# Binder interface edits against a DUF3291 protein

The target is a DUF3291 domain-containing protein from Robiginitomaculaceae.

Target sequence: MRGYDLAELNIAEAIYPMDDVRMDGFTSRIDAVNALADRADGFVWRLIDDNSELGGALSLRPFPNPNMLVNMSVWQDVQSLYDFVYKTVHTKVMDGKPAWFSHLKSHSTVMWWVPIGHVPSLEEAKEKLALLDNIGPSKDAFSFEQAFTANAKPLIWTAPEKDCA

Starting minibinder sequence: STEEEQQIMLLLRMALMIVAIANAGDDGGFILTPERKKDIYEFLKEVIKDYPDNPDIVKKAKQVIEVLKW

A model of the two together, with the target as the first chain:
């Protein structure tokens, strides 16, 4: 019985401030990426900062680090999110270089299921990321390495091969 | 490039998750069609061909092929 959508929060630490010219490659392309998402099959919703001239959620600062950016969206299923990411990679919309974002040691992506019609808040998403960071993947918050179905069933193969060794 | 390889790794991680959810049956909420399985398999072969010098990419792509049961 389908009664859930997939929420996804991604965080990234920008190397430079958003008004720095070295970020122009990223900031100039984000509107095109967001337009692809808006037209994607299975897209439900994305976080937008209505009070900012920057596109999407780029002006939001929910973490103490002023360079920590957020992106949040809701998709009908995992396949819809995959198809969107696949399209962005193949069209090279974000093919900028060398790097706009630093390597994070903690989780940079958290996913969780929400009832259809629920619009997640940024506070909700921060709680999910903290839960993932504090106790690892669970039915309430997960990432790519260990996923769960909407009915909280853990996926049998989700242990990486290196973990099985 | 490093950025390109990071994007490929993201896709591979997502592909693994999708195949695992589909293998969970109706509990996962969708079924991979034969056409979708073929498309994923062909993508994985292309990745192995195009990134032979990246062992993390090759290993992940082979892992997805194994789980895909194509």
């Amino acid at each position: 019985m389908r009664g859930y959508d997939l929420a996804e929060l991604n965080i990234a630490e920008a190397i430079y401030p958003m008004d720095d010219v070295r970020m122009d490659g990223f900031t100039s392309r984000i509107d095109a990426v967001n337009a692809l998402a808006d037209r994607a099959d299975g897209f439900v919703w994305r976080l937008i900062d209505d009070n900012s001239e920057l596109g999407g959620a780029l002006s939001l600062r929910p973490f103490p680090n002023p360079n920590m950016l957020v992106n949040m969206s809701v998709w009908q299923d995992v396949q819809s999110l995959y198809d969107f990411v696949y399209k962005t990679v193949h069209t090279k919309v974000m093919d900028g270089k060398p790097a706009w974002f630093s390597h994070l040691k903690s989780h940079s992506t958290v996913m969780w299921w929400v009832p259809i019609g629920h619009v997640p808040s940024l506070e909700e998403a921060k709680e999910k990321l903290a839960l993932l960071d504090n106790i690892g993947p669970s039915k309430d918050a997960f990432s790519f390495e260990q996923a769960f179905t909407a009915n909280a069933k853990p996926l049998i193969w989700t242990a990486p091969e290196k973990d099985c060794a | 490039s490093t950025e390109e390889e990071q994007q490929i790794m993201l896709l591979l991680r997502m592909a693994l998750m999708i195949v695992a959810i589909a293998n969970a049956g109706d509990d996962g909420g969708f079924i991979l069609t034969p056409e979708r399985k073929k498309d994923i398999y062909e993508f994985l072969k292309e990745v192995i061909k195009d990134y032979p010098d990246n062992p993390d990419i090759v290993k992940k792509a082979k892992q997805v092929i194994e789980v895909l049961k194509w």

Every structure and binding effect described here is a computed prediction, and none has been measured.

## The rim of the interface

Design 1 makes the edits L32N, R36N and Q63N in the starting binder. Arg36, on helix 2, rests against target Gln79 and forms a salt bridge with Asp83. Loop residue Leu32 grazes target Gln79, and Gln63, on helix 3, grazes target Ala159 and Glu161. Predicted effect of these edits on binding: probable impairment. The variant has no reliable pose, so the cause cannot be traced to any one edit, and the start remains the running best.

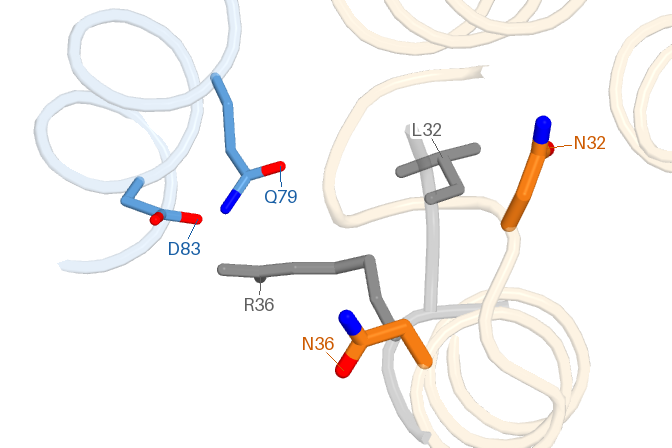
R36N and L32N are overlaid on the earlier pose near target Gln79 and Asp83, with old side chains gray, new ones orange and target residues blue. Throughout, dashed lines are the polar contacts of just the one model drawn; some don't hold up in repeat predictions, and the text doesn't count them.

Design 2 combines D27L, Q63I and E66L. Loop residue Asp27 forms a salt bridge with target Lys153, while on helix 3, Gln63 skims the target and Glu66 sits near its like-charged Glu161. This variant is predicted to bind less avidly than the running best. Its placement is uncertain, but making three polar positions hydrophobic may cost more than relieving the repulsion gains.

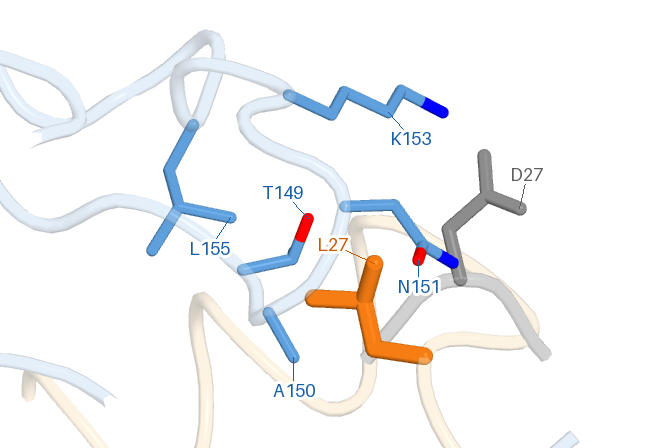
D27L is overlaid on the earlier pose near target Asn151, Lys153 and Leu155.

Design 3 makes R13L, P34S and R36Q. Arg13, on helix 1, lies against target Phe144 and pairs with Glu145. On helix 2, Pro34 has no consistent contact and Arg36 pairs with target Asp83. Carrying these edits, the binder is expected to bind like the running best, and they are not kept. Leu13 lies against target Phe144 and Glu145, and Gln36 only brushes Gln79. Both salt bridges disappear, suggesting that neither is essential in this combination.

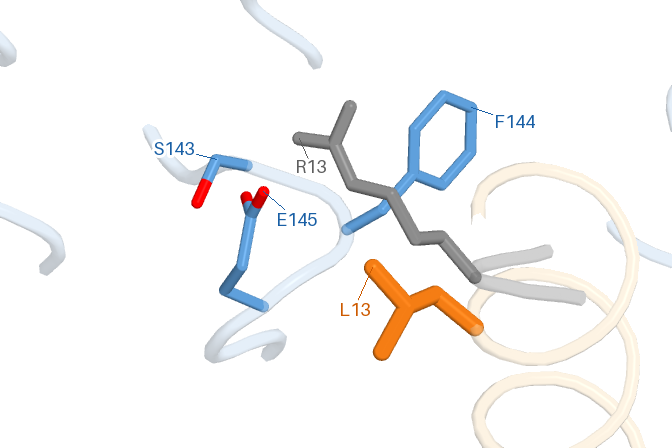
R13L is shown beside target Ser143, Phe144 and Glu145.

Design 4 makes R13E, A15M and R36Q, changing the same two arginines and helix 1's Ala15, which touches target Tyr82. The short version of the prediction: likely worse binding. No dependable pose emerges. Glu13 could repel target Glu145, and Met15 could crowd Tyr82.

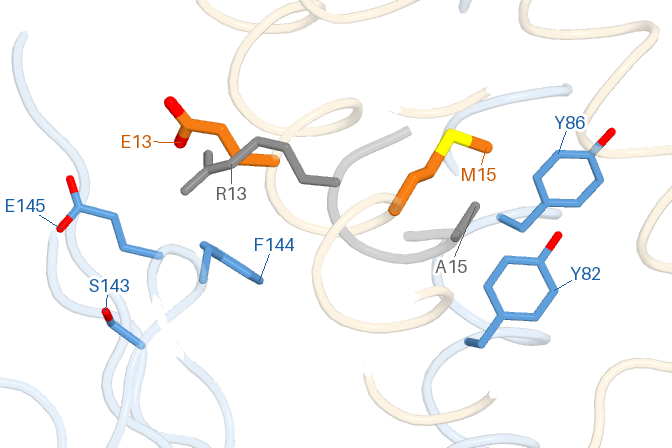
R13E and A15M are shown with target Tyr82, Tyr86, Phe144 and Glu145.

## Along helix 1 and the adjoining loop

Design 5 makes A20T alone, where the helix 1 alanine touches target Trp157. Predicted effect of A20T: probable improvement, and the edit is carried forward. Thr20 meets target Leu155, and its larger, branched side chain may fill this space better. Elsewhere, binder Glu3 reaches target Pro98, Arg36 hydrogen-bonds to target Gln79, and Gln63 meets target Trp157.

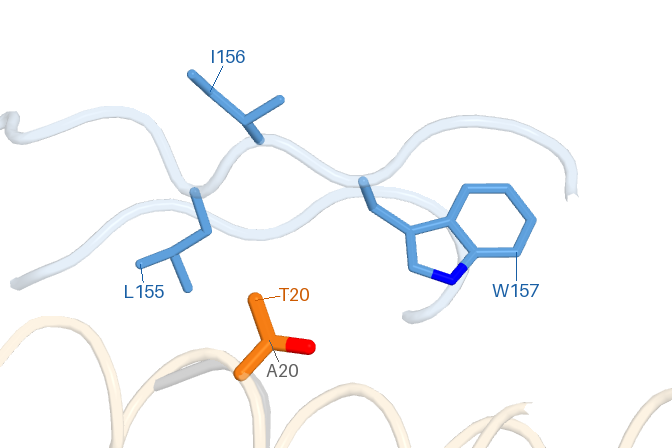
A20T is shown beside target Leu155, Ile156 and Trp157.

Design 6 pairs M14E with K59Q. Met14, midway along helix 1, nestles among target Leu81, Tyr82 and Val85, while Lys59 on helix 3 has no lasting contact. The variant is predicted to bind far less avidly than the running best. It cannot be placed reliably, plausibly because burying a carboxylate in a hydrophobic patch is costly.

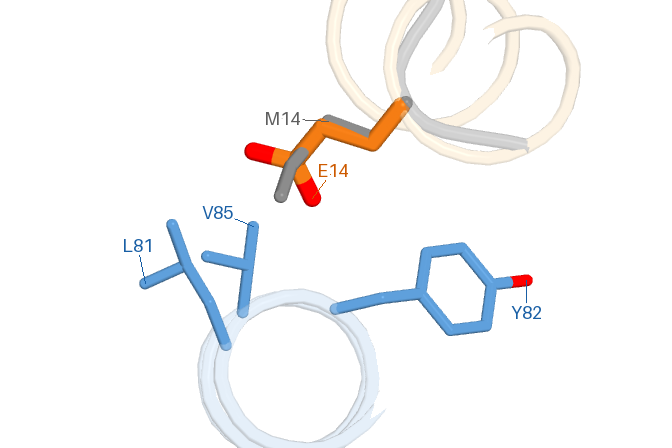
M14E is overlaid on the earlier pose among target Leu81, Tyr82 and Val85.

Design 7 makes E3W and K60L. Glu3, early in helix 1, hydrogen-bonds to the backbone of target Gly96 and Lys97 but lies against the like-charged Asp95. Lys60, on helix 3, grazes target Trp157. Carrying E3W and K60L, the binder is expected to bind better than the running best, and both are kept. Trp3 lies against target Asp95, Lys97 and Pro98 and hydrogen-bonds to the Met94 backbone, while Leu60 makes no consistent contact. Trading a repelled charge for a broad ring may help, though this design does not separate the edits.

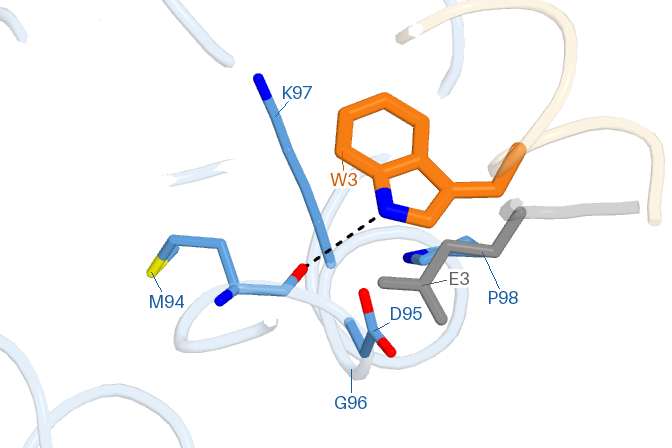
E3W is shown against the target loop from Met94 to Pro98.

Design 8 makes M14Q and Q63V. Met14 contacts target Leu81, Tyr82, Val85 and Phe144, and Gln63 brushes target Trp157. The short version for this pair: likely much worse binding, as computed. No trustworthy pose results. Glutamine is uncharged and close to methionine in size, so polarity itself may be the problem at position 14.

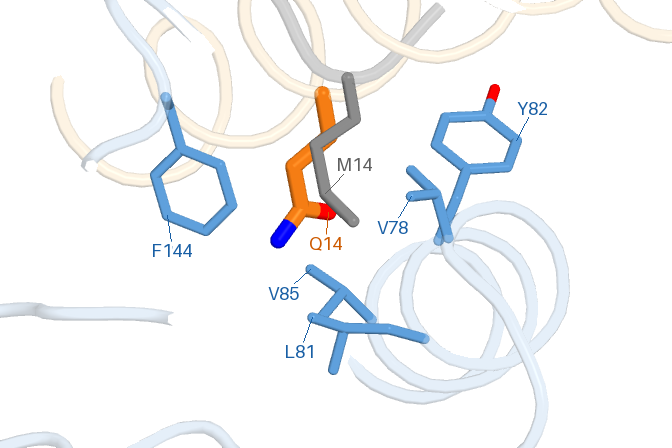
M14Q is shown among target Val78, Leu81, Tyr82, Val85 and Phe144.

Design 9 makes D27L alone. In the running best, Asp27 only skims target Met1, Arg2 and Asn151. Modelled effect of D27L: probable impairment. Leu27 meets target Lys153 and the binder shifts, with Trp3 leaving target Asp95, Lys97 and Pro98 for Met94, Trp100 and Phe101. The binder's loop may prefer a polar residue here, though the contacts give no clear cause.

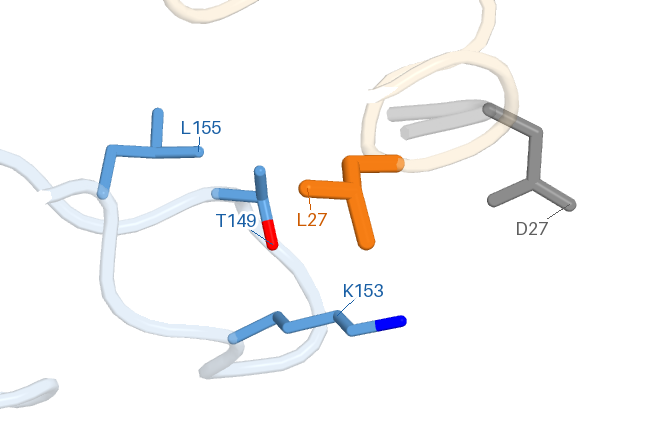
D27L is shown near target Thr149, Lys153 and Leu155, with the old binder overlaid on the new pose.

Design 10 makes W3V, replacing the ring that lies against target Asp95, Lys97 and Pro98. The W3V variant is predicted to bind far less avidly than the running best. Val3 only grazes target Met94, Gly96 and Pro98, and the backbone hydrogen bond is gone. Valine is probably too short to cover this loop, and new contacts at binder Ala15 and Met17 do not compensate.

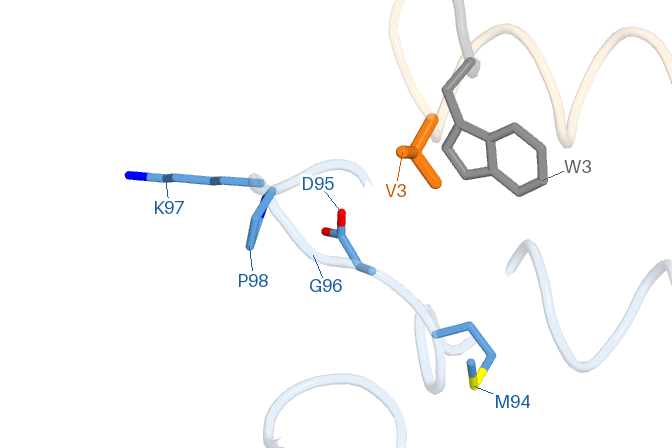
W3V is shown against the target loop from Met94 to Pro98.

## The target helix around Tyr82

Design 11 makes L11I and E66D. Leu11, on helix 1, sits among target Tyr82, Val85, Tyr86 and Val89, while Glu66 has no stable contact. Carrying both edits, the binder is expected to bind far worse than the running best. Ile11 keeps the same neighbors, but the pose moves and Trp3 loses its hold on target Met94, Lys97 and Pro98. Isoleucine branches closer to the backbone, which may change how helix 1 seats.

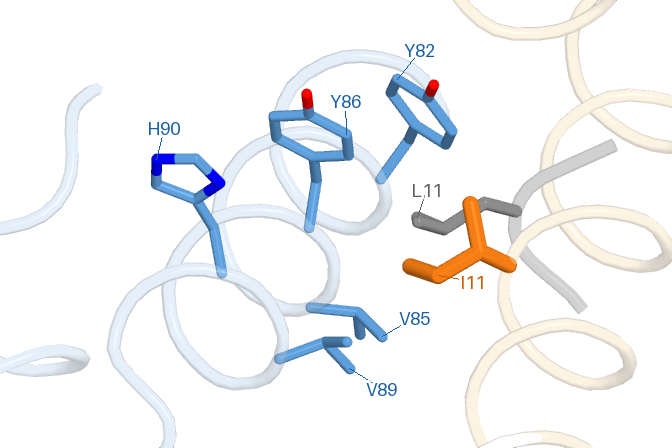
L11I is shown among target Tyr82, Val85, Tyr86 and Val89.

Design 12 combines L11I, L16V and D27L. Leu11 occupies that same patch, Leu16 on helix 1 leans on target Trp157, and Asp27 skims the target's N-terminus and Asn151. The prediction in short: likely much worse binding. The pose is unresolved. D27L is already unfavorable alone, and two beta-branched residues in helix 1 may add to the cost.

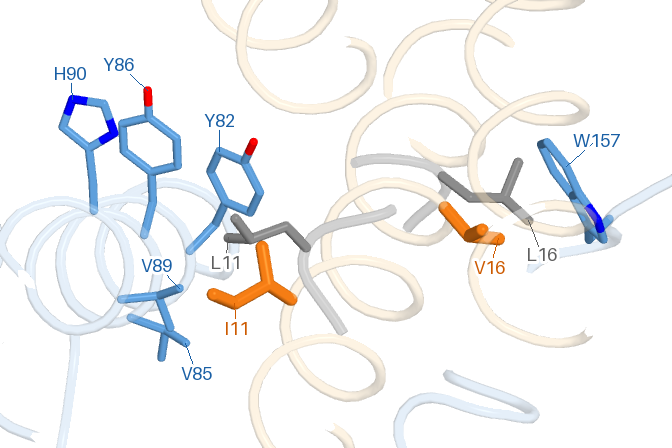
L11I and L16V are shown with target Tyr82, Val85, Tyr86, Val89 and Trp157.

Design 13 makes W3E and R36Q. Trp3 covers the target loop around Asp95, while Arg36 hydrogen-bonds to target Gln79 and pairs with Asp83. Predicted effect of the pair: probable severe impairment. No reliable contacts are available, but the edits presumably restore the repulsion with target Asp95 while giving up a ring and a salt bridge.

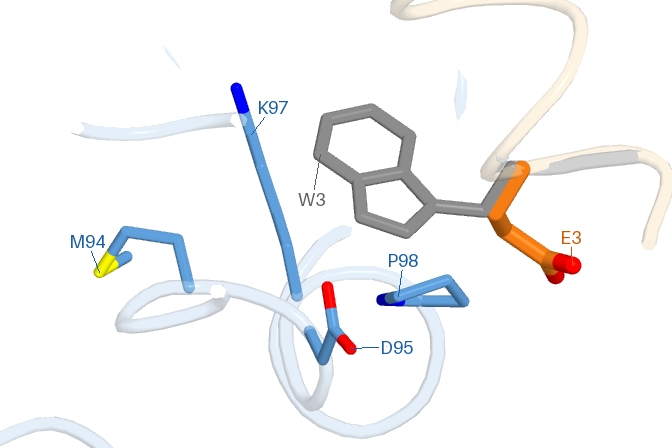
W3E is overlaid on the earlier pose near target Met94, Asp95, Lys97 and Pro98.

Design 14 makes A15W, where the alanine now touches target Tyr82 only lightly. The A15W variant is predicted to bind far less avidly than the running best. It finds no convincing pose. Together with the design containing A15M, this suggests there is little room for a large side chain here.

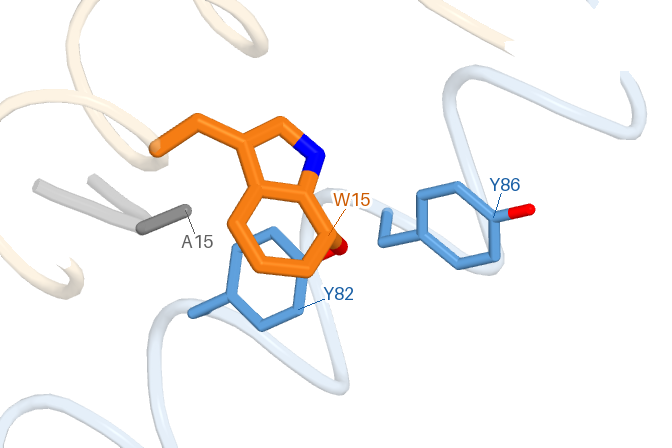
A15W is shown beside target Tyr82 and Tyr86.

Design 15 makes L11K at the leucine surrounded by target Tyr82, Val85, Tyr86 and Val89. Carrying L11K, the binder is expected to bind far worse than the running best. Its placement is uncertain, probably because lysine's charge has no partner among these aromatic and aliphatic side chains.

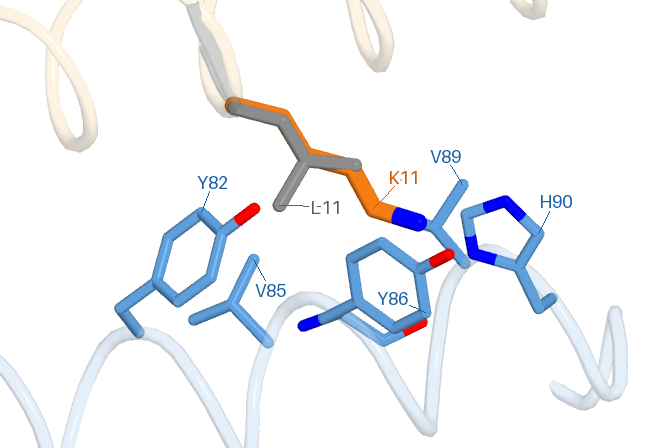
L11K is overlaid on the earlier pose among target Tyr82, Val85, Tyr86 and Val89.

## From target Val78 to the C-terminal loop

Design 16 makes I21M, D27N and F30V. Ile21, late in helix 1, contacts target Val78 and Leu155. In the binder's loop, Asp27 skims target Met1, Arg2 and Asn151, and Phe30 rests on target Val78 and Gln79. The short version of the prediction: likely better binding, and all three edits are kept. Met21 retains the isoleucine's partners and adds target Trp113 and Thr149. Asn27 brushes target Thr149 and Lys153, and Val30 stays on Gln79. Methionine's longer, flexible chain may contribute, but no variant isolates it.

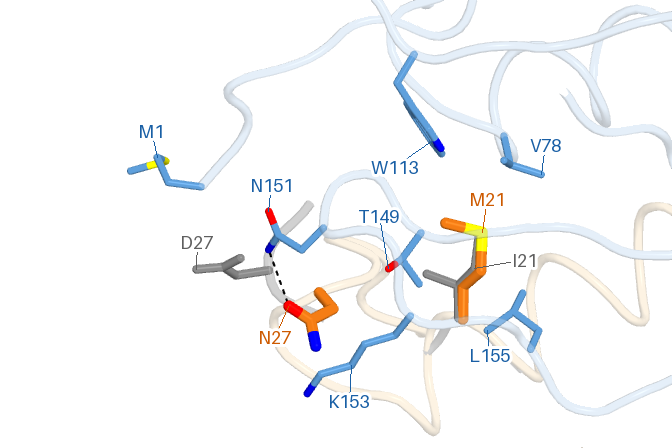
I21M and D27N are shown with target Val78, Trp113, Thr149, Lys153 and Leu155.

Design 17 makes M14E, L32I and F43Y. Met14 sits among target Leu81, Tyr82, Val85 and Phe144, Leu32 grazes target Gln79, and Phe43 on helix 2 meets target Tyr86 and His90. Computed effect of these edits: probable severe impairment. No dependable pose emerges. A buried charge at position 14 is again the likeliest cause, so little can be inferred about the other edits.

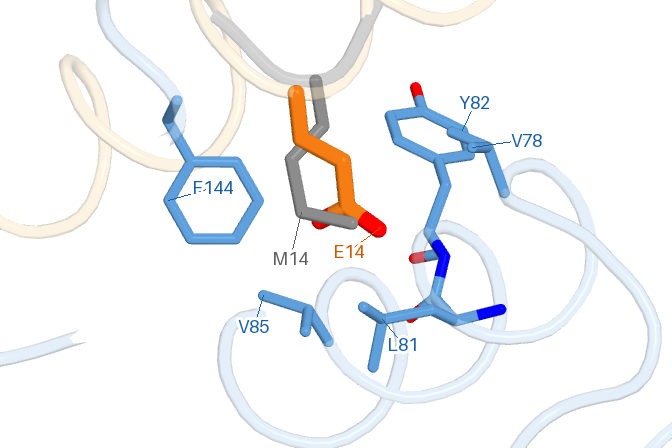
M14E is overlaid on the earlier pose among target Leu81, Tyr82, Val85 and Phe144.

Design 18 makes L16G, L32V and Q63S. Leu16 leans on target Trp157, Leu32 grazes target Gln79, and Gln63 now has no consistent contact. This variant is predicted to bind far more avidly than the running best, and it takes over. Gly16 scarcely reaches target Trp157, while Ser63 hydrogen-bonds to it and touches Pro160. Val32 still grazes target Gln79, which binder Val30 leaves. Trp3 gains packing with target Met94 and Trp100, and binder Glu4 pairs with target Lys92. Smaller residues at 16 and 63 may let Trp157 settle against helix 3, though the credit belongs to the edits as a set.

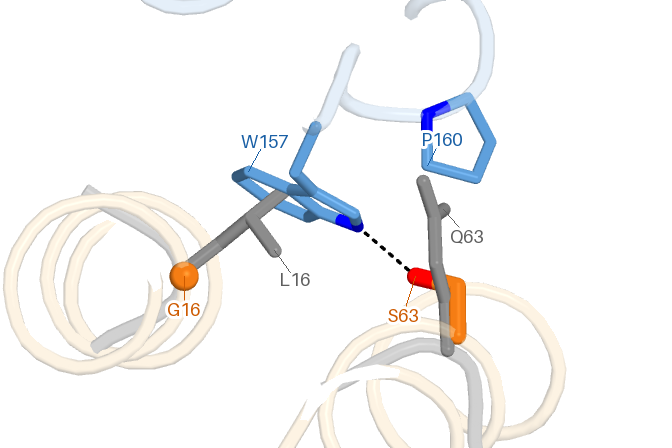
Q63S and L16G are shown near target Trp157 and Pro160, with the old binder overlaid on the new pose.

## The whole interface

Design 18 is the best overall, with far better predicted binding than the start and a confidently modelled interface. It carries E3W, L16G, A20T, I21M, D27N, F30V, L32V, K60L and Q63S.

Final sequence: STWEEQQIMLLLRMAGMIVTMANAGDNGGVIVTPERKKDIYEFLKEVIKDYPDNPDIVKLAKSVIEVLKW

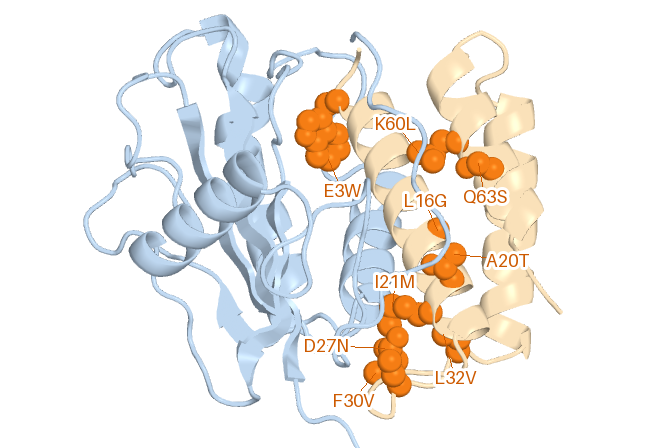
The final complex shows the target in pale blue and the binder in pale orange, with side chains that differ from the start as orange spheres.

The predictions favor a hydrophobic face on binder helix 1. Leu10, Leu11, Met14, Met17, Ile18 and Met21 cover the target helix from Val78 to Tyr86, along with nearby Phe144 and Leu155. Of the residues tried, leucine fares best at 11, methionine at 14 and the small alanine at 15.

Around this core, they favor tryptophan at binder position 3, against the target loop near Met94, and threonine at 20, beside target Leu155 and Trp157. Small residues at 16 and 63 appear favorable in combination, with binder Leu60, Ser63, Val64 and Val67 gathered around target Trp157. Position 27 seems to suit a polar residue. Arg36 complements target Gln79 and Asp83, although one design loses it with no predicted net cost.

The predictions argue against charged or polar residues at 14, lysine and probably isoleucine at 11, bulk at 15, valine or glutamate at 3, and leucine at 27.